# Minibinder mutations against a DNA polymerase beta domain protein

The target was a DNA polymerase beta domain protein region from Tolumonas auensis, possibly a single domain of the full protein.

Target sequence: MKTDEKYGLPIQVVEQLKHIFRSEPRISKVILFGSRAKGNYRNGSDIDLCIEANALTLFDLLKLSDVIEELYLPWKVDLVLMHTIDNPELLKHIQRVGLEFFSSVDEIDETL

Starting binder: NKSPEEQLAEDEEEMRQGAAASREPIRRFRKALIAAAPGMSEEELRQGIELLKKNSSILFRDYLDELMEAWAQ

Structure prediction before any mutation:
């Protein structure tokens, strides 16, 4: 509870996910949305992540989802590509409540 | 000789493992979709991805098997 949770998730899980995103250089940003971003999640709530990566295709997203599922996490991780969203209500939700989960710039440059 | 706290932690871990294992049919579906994707149109691939999202916790095994068989042709 002290320093070991973020978004209601163990920090080790957050770091596992960030490690995967870091290994894909085409990802510029990942935005958390849904109940964990609003703060009204339950312990079993999904992890909803929006991937900002203009060079990724839906096939690339599918493979990324497969890599994440091999972690065998107890929560479902739902990925969506920002540039494929054509539902304006989803875009509004992400803009209103979205929290930066990962940024390629911040992860690389903070310690140099 | 476990404390009540140790027993609760073990029970919670078992439930977490069960939740992860319950997604095995969807993992199989995703792998089949990845294998079939080179022969699919972009619209077919989009539909498959929507099925993954929509039915991630409720897909029946027979339905998944039929889709995987059809895509293997």
């Amino acid at each position: 509870m002290k320093t070991d949770e973020k978004y209601g998730l163990p920090i080790q899980v957050v770091e596992q996910l960030k490690h995967i995103f870091r290994s894909e250089p085409r990802i510029s940003k990942v935005i958390l949305f849904g109940s964990r971003a609003k703060g009204n999640y339950r312990n079993g709530s999904d992890i909803d992540l929006c991937i900002e990566a203009n060079a990724l295709t839906l096939f690339d997203l599918l493979k990324l989802s497969d890599v994440i599922e091999e972690l065998y996490l107890p929560w479902k991780v739902d990925l969506v590509l920002m540039h494929t969203i054509d539902n304006p209500e989803l875009l509004k939700h992400i803009q209103r409540v979205g929290l930066e989960f990962f940024s390629s710039v911040d992860e690389i440059d903070e310690t140099l | 000789n476990k404390s009540p706290e140790e027993q609760l932690a073990e029970d919670e871990e078992e439930m977490r493992q069960g939740a992860a294992a319950s997604r095995e049919p969807i993992r199989r579906f995703r792998k089949a979709l990845i294998a079939a994707a080179p022969g699919m149109s972009e619209e077919e691939l989009r539909q498959g991805i929507e099925l993954l999202k929509k039915n991630s916790s409720i897909l029946f095994r027979d339905y998944l098997d039929e889709l995987m068989e059809a895509w293997a042709q």

The site combined a target helix, with hydrophobic Leu58, Phe59 and Leu62 followed by acidic Asp66, Glu69 and Glu70, and a loop spanning Tyr72 to Lys76. The 73-residue binder approached it mainly through helices 2 and 3.

All structures were modelled, and every outcome is a prediction from those models rather than a measurement. Each candidate carried mutations in the binder and was compared with its parent, the best design up to that point.

## Candidate 1: Leu59 to Tyr, Leu64 to Asn, Met68 to Leu

None of these helix 3 residues had steadily touched the target. Predicted affinity rose, and the candidate became the parent. The pose shifted, and Leu68 settled against target Asn43, Pro74 and Trp75, while Tyr59 and Asn64 made no lasting contact. The new hydrophobic packing may have helped, though no mutation was tested alone.

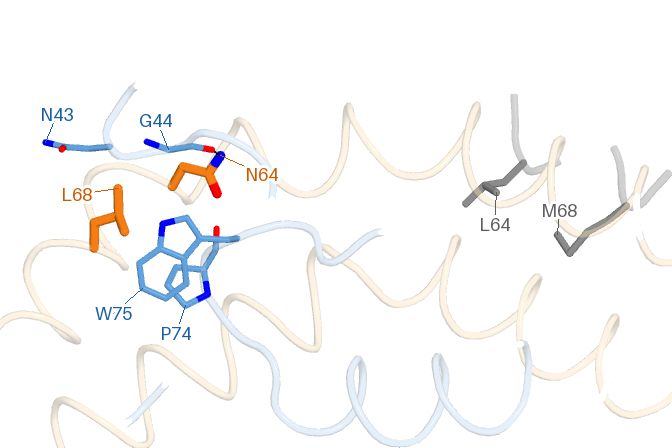
Met68 to Leu and Leu64 to Asn near target Asn43, Gly44, Pro74 and Trp75, with old side chains overlaid in gray, new ones in orange and target residues in blue. Only one of the repeated predictions is pictured each time, with dashes for its possible hydrogen bonds; the description keeps to bonds found in a majority of the models.

## Candidate 2: Arg27 to His, Arg30 to Ile, Glu42 to Gln

Arg27 had formed a salt bridge with target Glu70, Arg30 had paired with Asp66 and Glu70, and Glu42 had rested against Leu58. The predicted effect was strongly negative. No reliable pose emerged, plausibly because positive charge facing the acidic patch was removed.

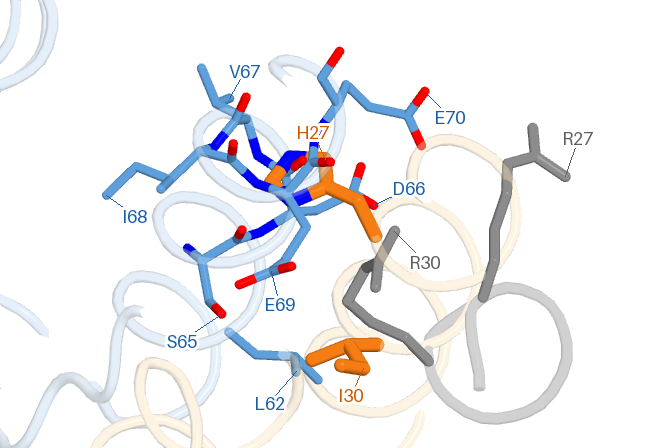
Arg30 to Ile and Arg27 to His, overlaid on the parent's pose near target Asp66, Glu69 and Glu70.

## Candidate 3: Lys31 to Gln, Ala37 to Phe, Ser57 to Glu

Lys31 had bridged to target Asp66 and Glu70, Ala37 had met Phe59, and Ser57 had grazed Lys76. Predicted affinity fell sharply. In a shifted pose, Phe37 still met Phe59 and Glu57 had no partner. Neutral Gln31 only hydrogen-bonded to Asp66, so lost charge pairing probably contributed.

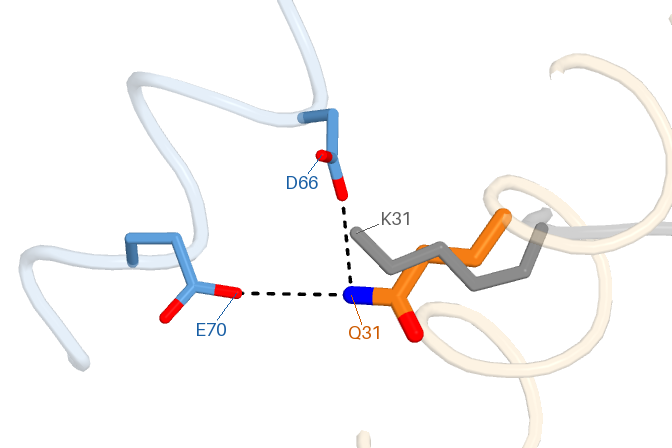
Lys31 to Gln beside target Asp66 and Glu70.

## Candidate 4: Ala37 to Gly, Phe60 to Gly, Leu68 to Met

Ala37 had touched target Phe59, Phe60 had covered Trp75 and Lys76, and Leu68 had met Asn43, Pro74 and Trp75. The set was predicted to be very damaging. Gly37 hardly reached Phe59, Gly60 lost contact and Met68 kept only Trp75, suggesting too little hydrophobic surface was buried.

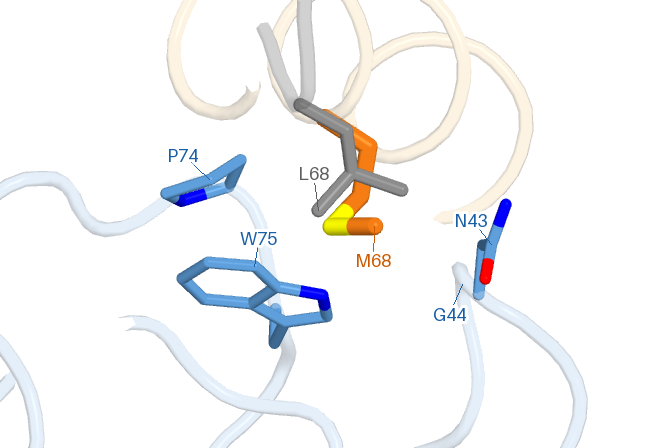
Leu68 to Met near target Asn43, Pro74 and Trp75.

## Candidate 5: Asn55 to Met, Ser56 to Glu, Ser57 to Arg

Asn55 had lacked a steady partner, and the serines had brushed target Lys76. These mutations were expected to enhance affinity and were carried forward. Glu56 leaned on Lys76, though close to like-charged Glu69; Arg57 only skimmed Lys76, and Met55 stayed free. The gain may have been indirect, since binder Arg23 regained a salt bridge with Glu69 and Arg27 hydrogen-bonded to its backbone.

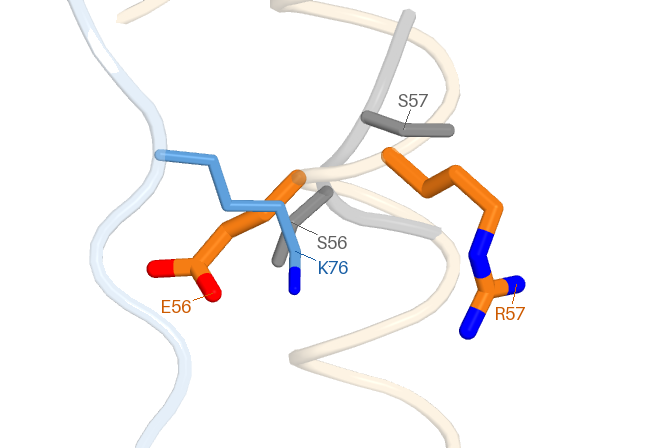
Ser56 to Glu and Ser57 to Arg beside target Lys76.

## Candidate 6: Arg27 to His, Arg30 to Thr, Arg46 to Val

Arg27 had paired with target Glu69 and Glu70, Arg30 had hydrogen-bonded to Ser65, and Arg46 had lain against Leu58. Predicted affinity dropped steeply. His27 and Thr30 still touched the target without those polar bonds, and Val46 scarcely reached Leu58. Arginine's reach and charge both seemed useful.

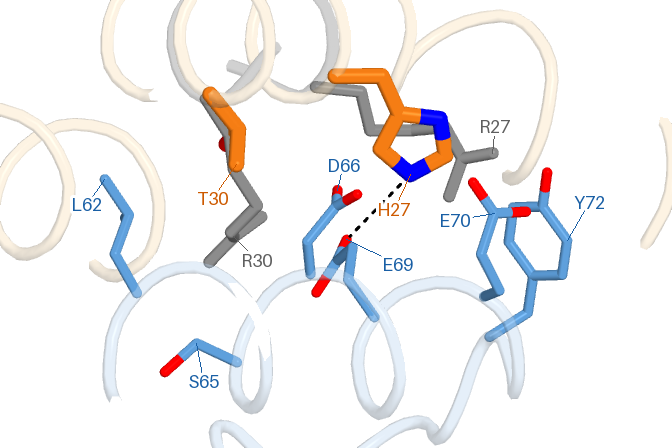
Arg27 to His and Arg30 to Thr near target Ser65, Asp66, Glu69 and Glu70.

## Candidate 7: Ala37 to Phe, Lys53 to Phe, Leu68 to Phe

Ala37 had met target Phe59, Lys53 had bonded to Asp78 and the Leu79 backbone, and Leu68 had sat against Asn43, Pro74 and Trp75. A large loss of affinity was predicted. The pose moved, and of the new rings only Phe37 held contact, with Phe59. Phenylalanine could not supply lysine's charge, a likely part of the cost.

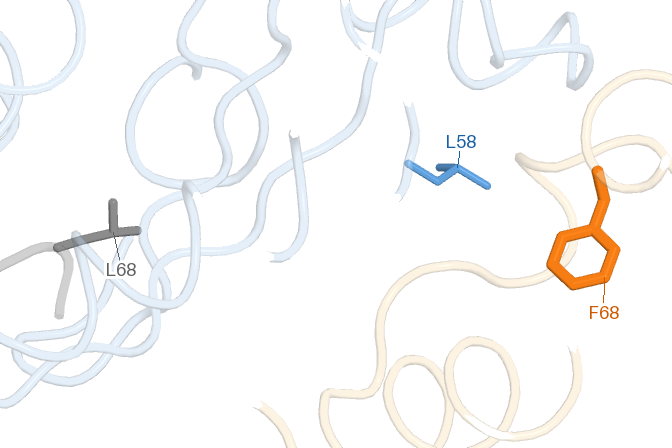
Leu68 to Phe, with the parent overlaid on the new pose and target Leu58 drawn.

## Candidate 8: Ile34 to Phe, Glu42 to Asp, Leu45 to His

Ile34 had nestled among target Phe59, Leu62, Lys63 and Asp66, Glu42 had grazed Leu58, and Leu45 had covered Leu58 and Phe59. The predicted effect was severely negative. Modelling found no convincing placement; a bulky ring and a polar histidine may both have suited this hydrophobic patch poorly.

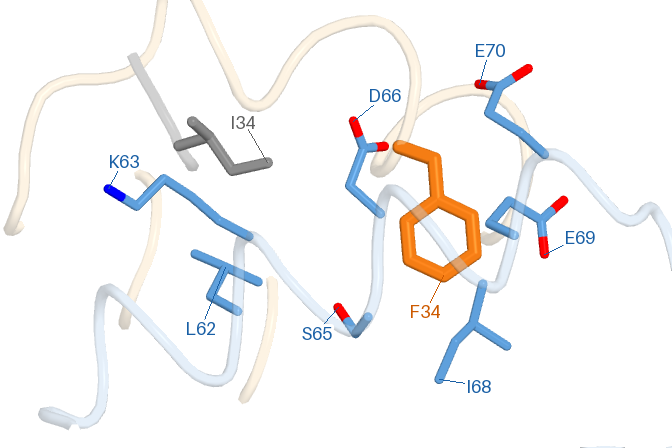
Ile34 to Phe, overlaid on the parent's pose near target Leu62, Lys63 and Asp66.

## Candidate 9: Arg23 to Tyr, Ala37 to Ser, Leu68 to Phe

Arg23 had engaged target Glu69, Tyr72 and the Leu73 backbone; Ala37 had met Phe59, and Leu68 Asn43, Pro74 and Trp75. The mutations were expected to reduce affinity greatly. Ser37 kept Phe59, Phe68 lost Asn43, and Tyr23 merely rested on Glu69. Binder Arg27 also lost its Glu70 bridge, pointing to weaker charge pairing.

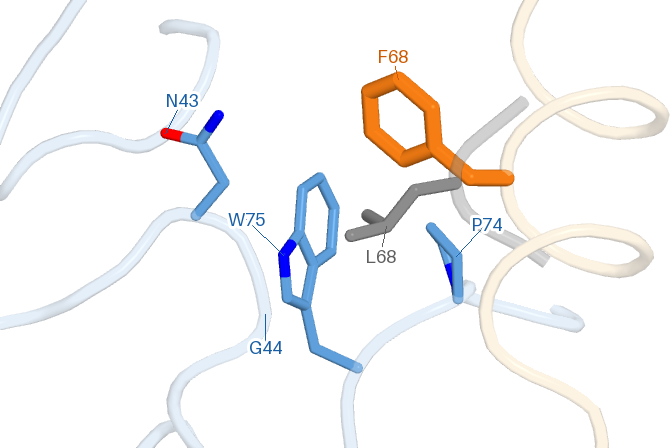
Leu68 to Phe near target Asn43, Pro74 and Trp75.

## Candidate 10: Ala37 to Ser, Leu45 to Asn, Leu68 to Ile

Ala37 had touched target Phe59, Leu45 both Leu58 and Phe59, and Leu68 Asn43, Pro74 and Trp75. Predicted affinity fell far below the parent's. Ser37 and Ile68 retained those partners, but Asn45 lost Phe59, making polarity at the hydrophobic patch a plausible cause.

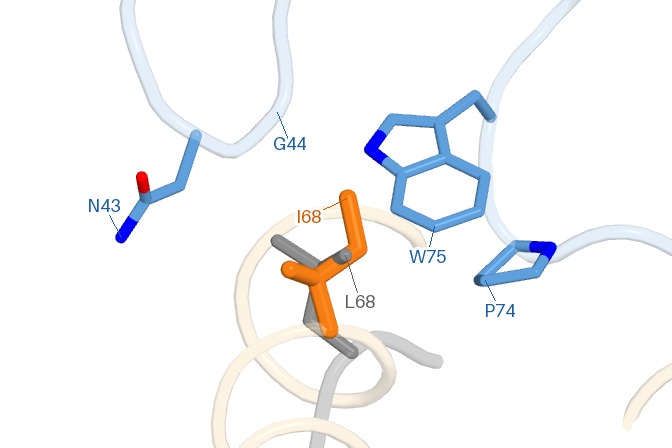
Leu68 to Ile near target Asn43, Pro74 and Trp75.

## Candidate 11: Asn64 to Gly

Asn64 had by now formed a hydrogen bond to the backbone of target Gly44. The mutation was predicted to be advantageous, giving a new parent. Gly64 only brushed Pro74, so contacts did not explain the gain; removing the side chain may have eased the fit against the target's loops.

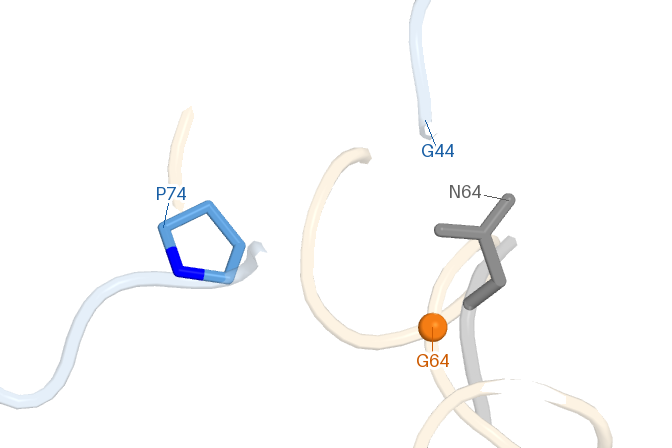
Asn64 to Gly near target Gly44 and Pro74.

## Candidate 12: Gly18 to Ser, Gly64 to Asn, Trp71 to Tyr

Gly18 had had no steady partner, Gly64 had brushed target Pro74, and Trp71 had spanned Pro10, Val13, Pro74 and Trp75. Predicted affinity declined greatly. Ser18 stayed free, Asn64 hydrogen-bonded to the Pro74 backbone, and the smaller Tyr71 lost Pro10 and Val13. Reduced coverage probably compounded the reversal at position 64.

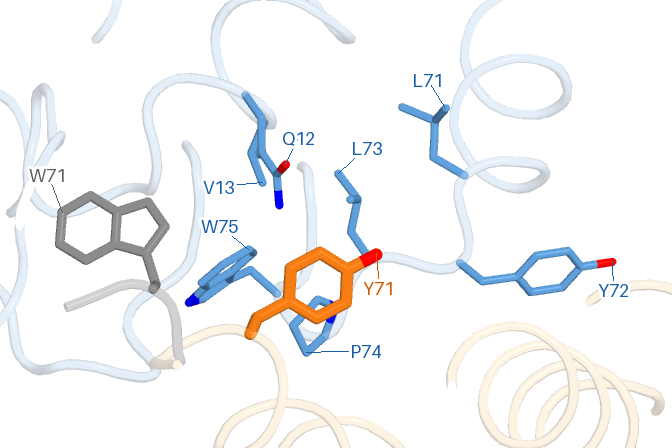
Trp71 to Tyr, with the parent overlaid on the new pose, near target Val13, Pro74 and Trp75.

## Candidate 13: Arg23 to Tyr, Ile34 to Pro, Leu45 to Gly

Arg23 had bridged to target Glu69, while Ile34 and Leu45 had covered the patch around Phe59. The combination was predicted to be highly damaging. Tyr23 lost the bridge, Pro34 kept only Leu62, and Gly45 lost contact. Proline and glycine may also have destabilized their helices.

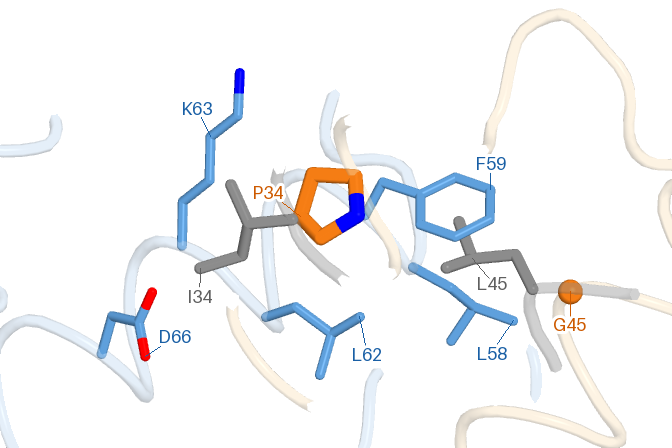
Ile34 to Pro and Leu45 to Gly near target Leu58, Phe59 and Leu62.

## Candidate 14: Glu42 to Lys, Arg46 to His, Arg57 to His

Glu42 had grazed target Leu58, Arg46 had lain against it, and Arg57 had sat near like-charged Lys76. Affinity was expected to fall substantially. His46 hardly reached Leu58, while Lys42 and His57 had no partners. Binder Lys53 lost its bonds to Asp78 and Leu79, a possible indirect cause.

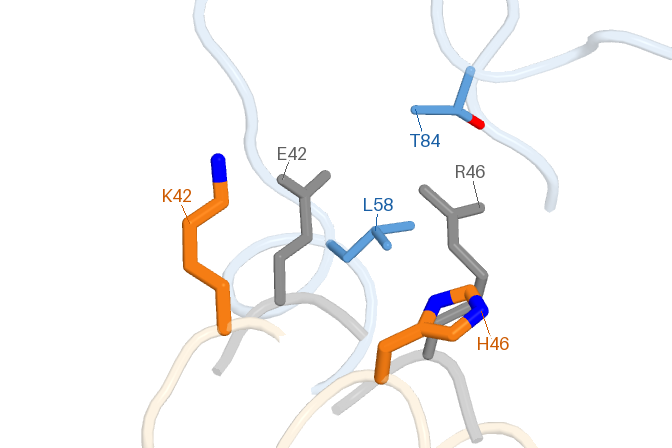
Arg46 to His and Glu42 to Lys near target Leu58 and Thr84.

## Candidate 15: Phe60 to Leu

Phe60 had lain across target Pro74, Trp75 and Lys76. The predicted effect was negative and large. Leu60 kept these partners, but binder Arg27, Arg30 and Lys31 lost polar bonds to the Glu69 backbone, Ser65 and Glu70, respectively. The broad ring may therefore have helped seat the whole binder.

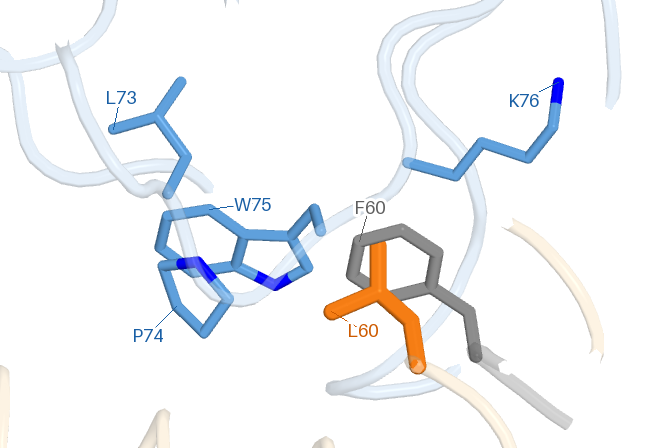
Phe60 to Leu beside target Pro74, Trp75 and Lys76.

## Candidate 16: Arg23 to Trp, Leu45 to Trp, Leu68 to Asn

Arg23 had paired with target Glu69, Leu45 had covered Leu58 and Phe59, and Leu68 had met Asn43, Pro74 and Trp75. Predicted affinity plunged. No dependable pose was found, perhaps because charge, size and polarity changed at separate anchors together.

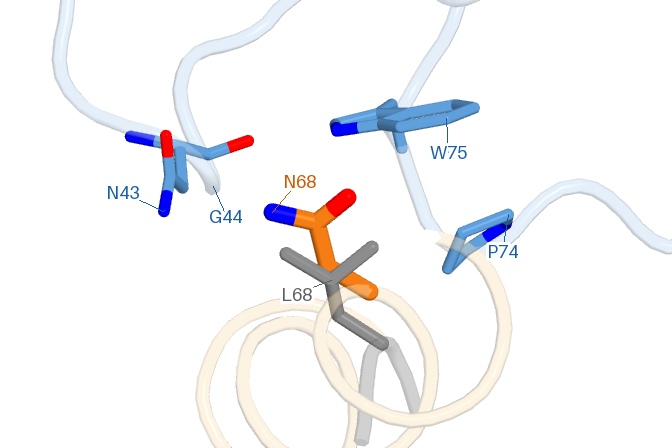
Leu68 to Asn near target Asn43, Pro74 and Trp75.

## Candidate 17: Arg57 to Glu, Gly64 to Glu, Leu68 to Glu

Arg57 had sat near target Lys76, Gly64 had brushed Pro74, and Leu68 had met Asn43, Pro74 and Trp75. These glutamates were expected to reduce affinity. Glu57 only grazed Lys76, Glu64 touched Gly44, and Glu68 lost contact, suggesting that charge was unsuited to the nonpolar loop surface.

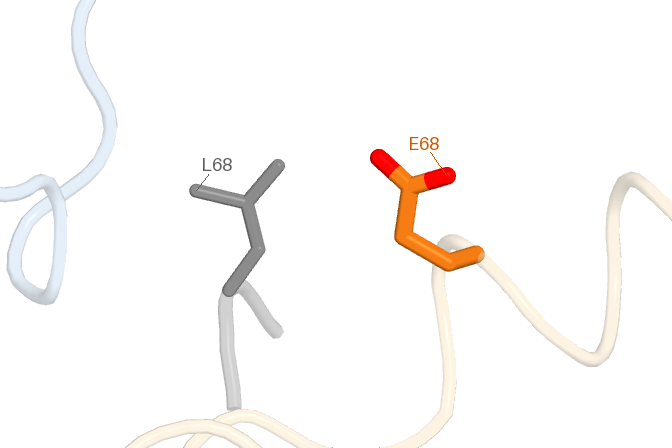
Leu68 to Glu, with the parent overlaid on the new pose and no target residue close enough to draw.

## What the target wants from a binder

Candidate 11 was best overall, with a confidently modelled interface and predicted affinity far above the start. It carried Met55, Glu56, Arg57, Tyr59, Gly64 and Leu68.

Final binder: NKSPEEQLAEDEEEMRQGAAASREPIRRFRKALIAAAPGMSEEELRQGIELLKKMERIYFRDYGDELLEAWAQ

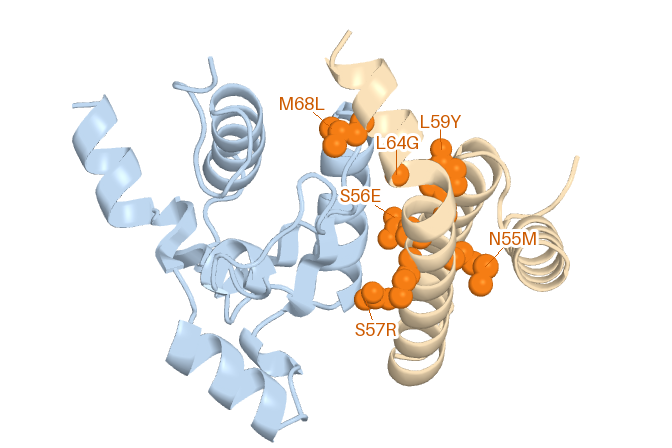
The final complex, with the target pale blue, the binder pale orange and side chains differing from the start as orange spheres.

The predictions favored long, positive binder side chains along the target's acidic patch: Arg23, Arg27, Arg30 and Lys31 facing Ser65 through Glu70, plus Lys53 at Asp78. Against target Leu58, Phe59 and Leu62, they favored aliphatic Ile34 and Leu45 with small Ala37. Around target Pro74 and Trp75, they favored aromatic Phe60, Leu68, a large Trp71 and glycine at 64.

Only the preferences at 60 and 64 were isolated by single mutations; the rest were inferred from combinations. Together, the predictions argued against neutralizing the basic residues, shrinking the aromatics, or placing polar, oversized or helix-breaking residues at the hydrophobic contacts.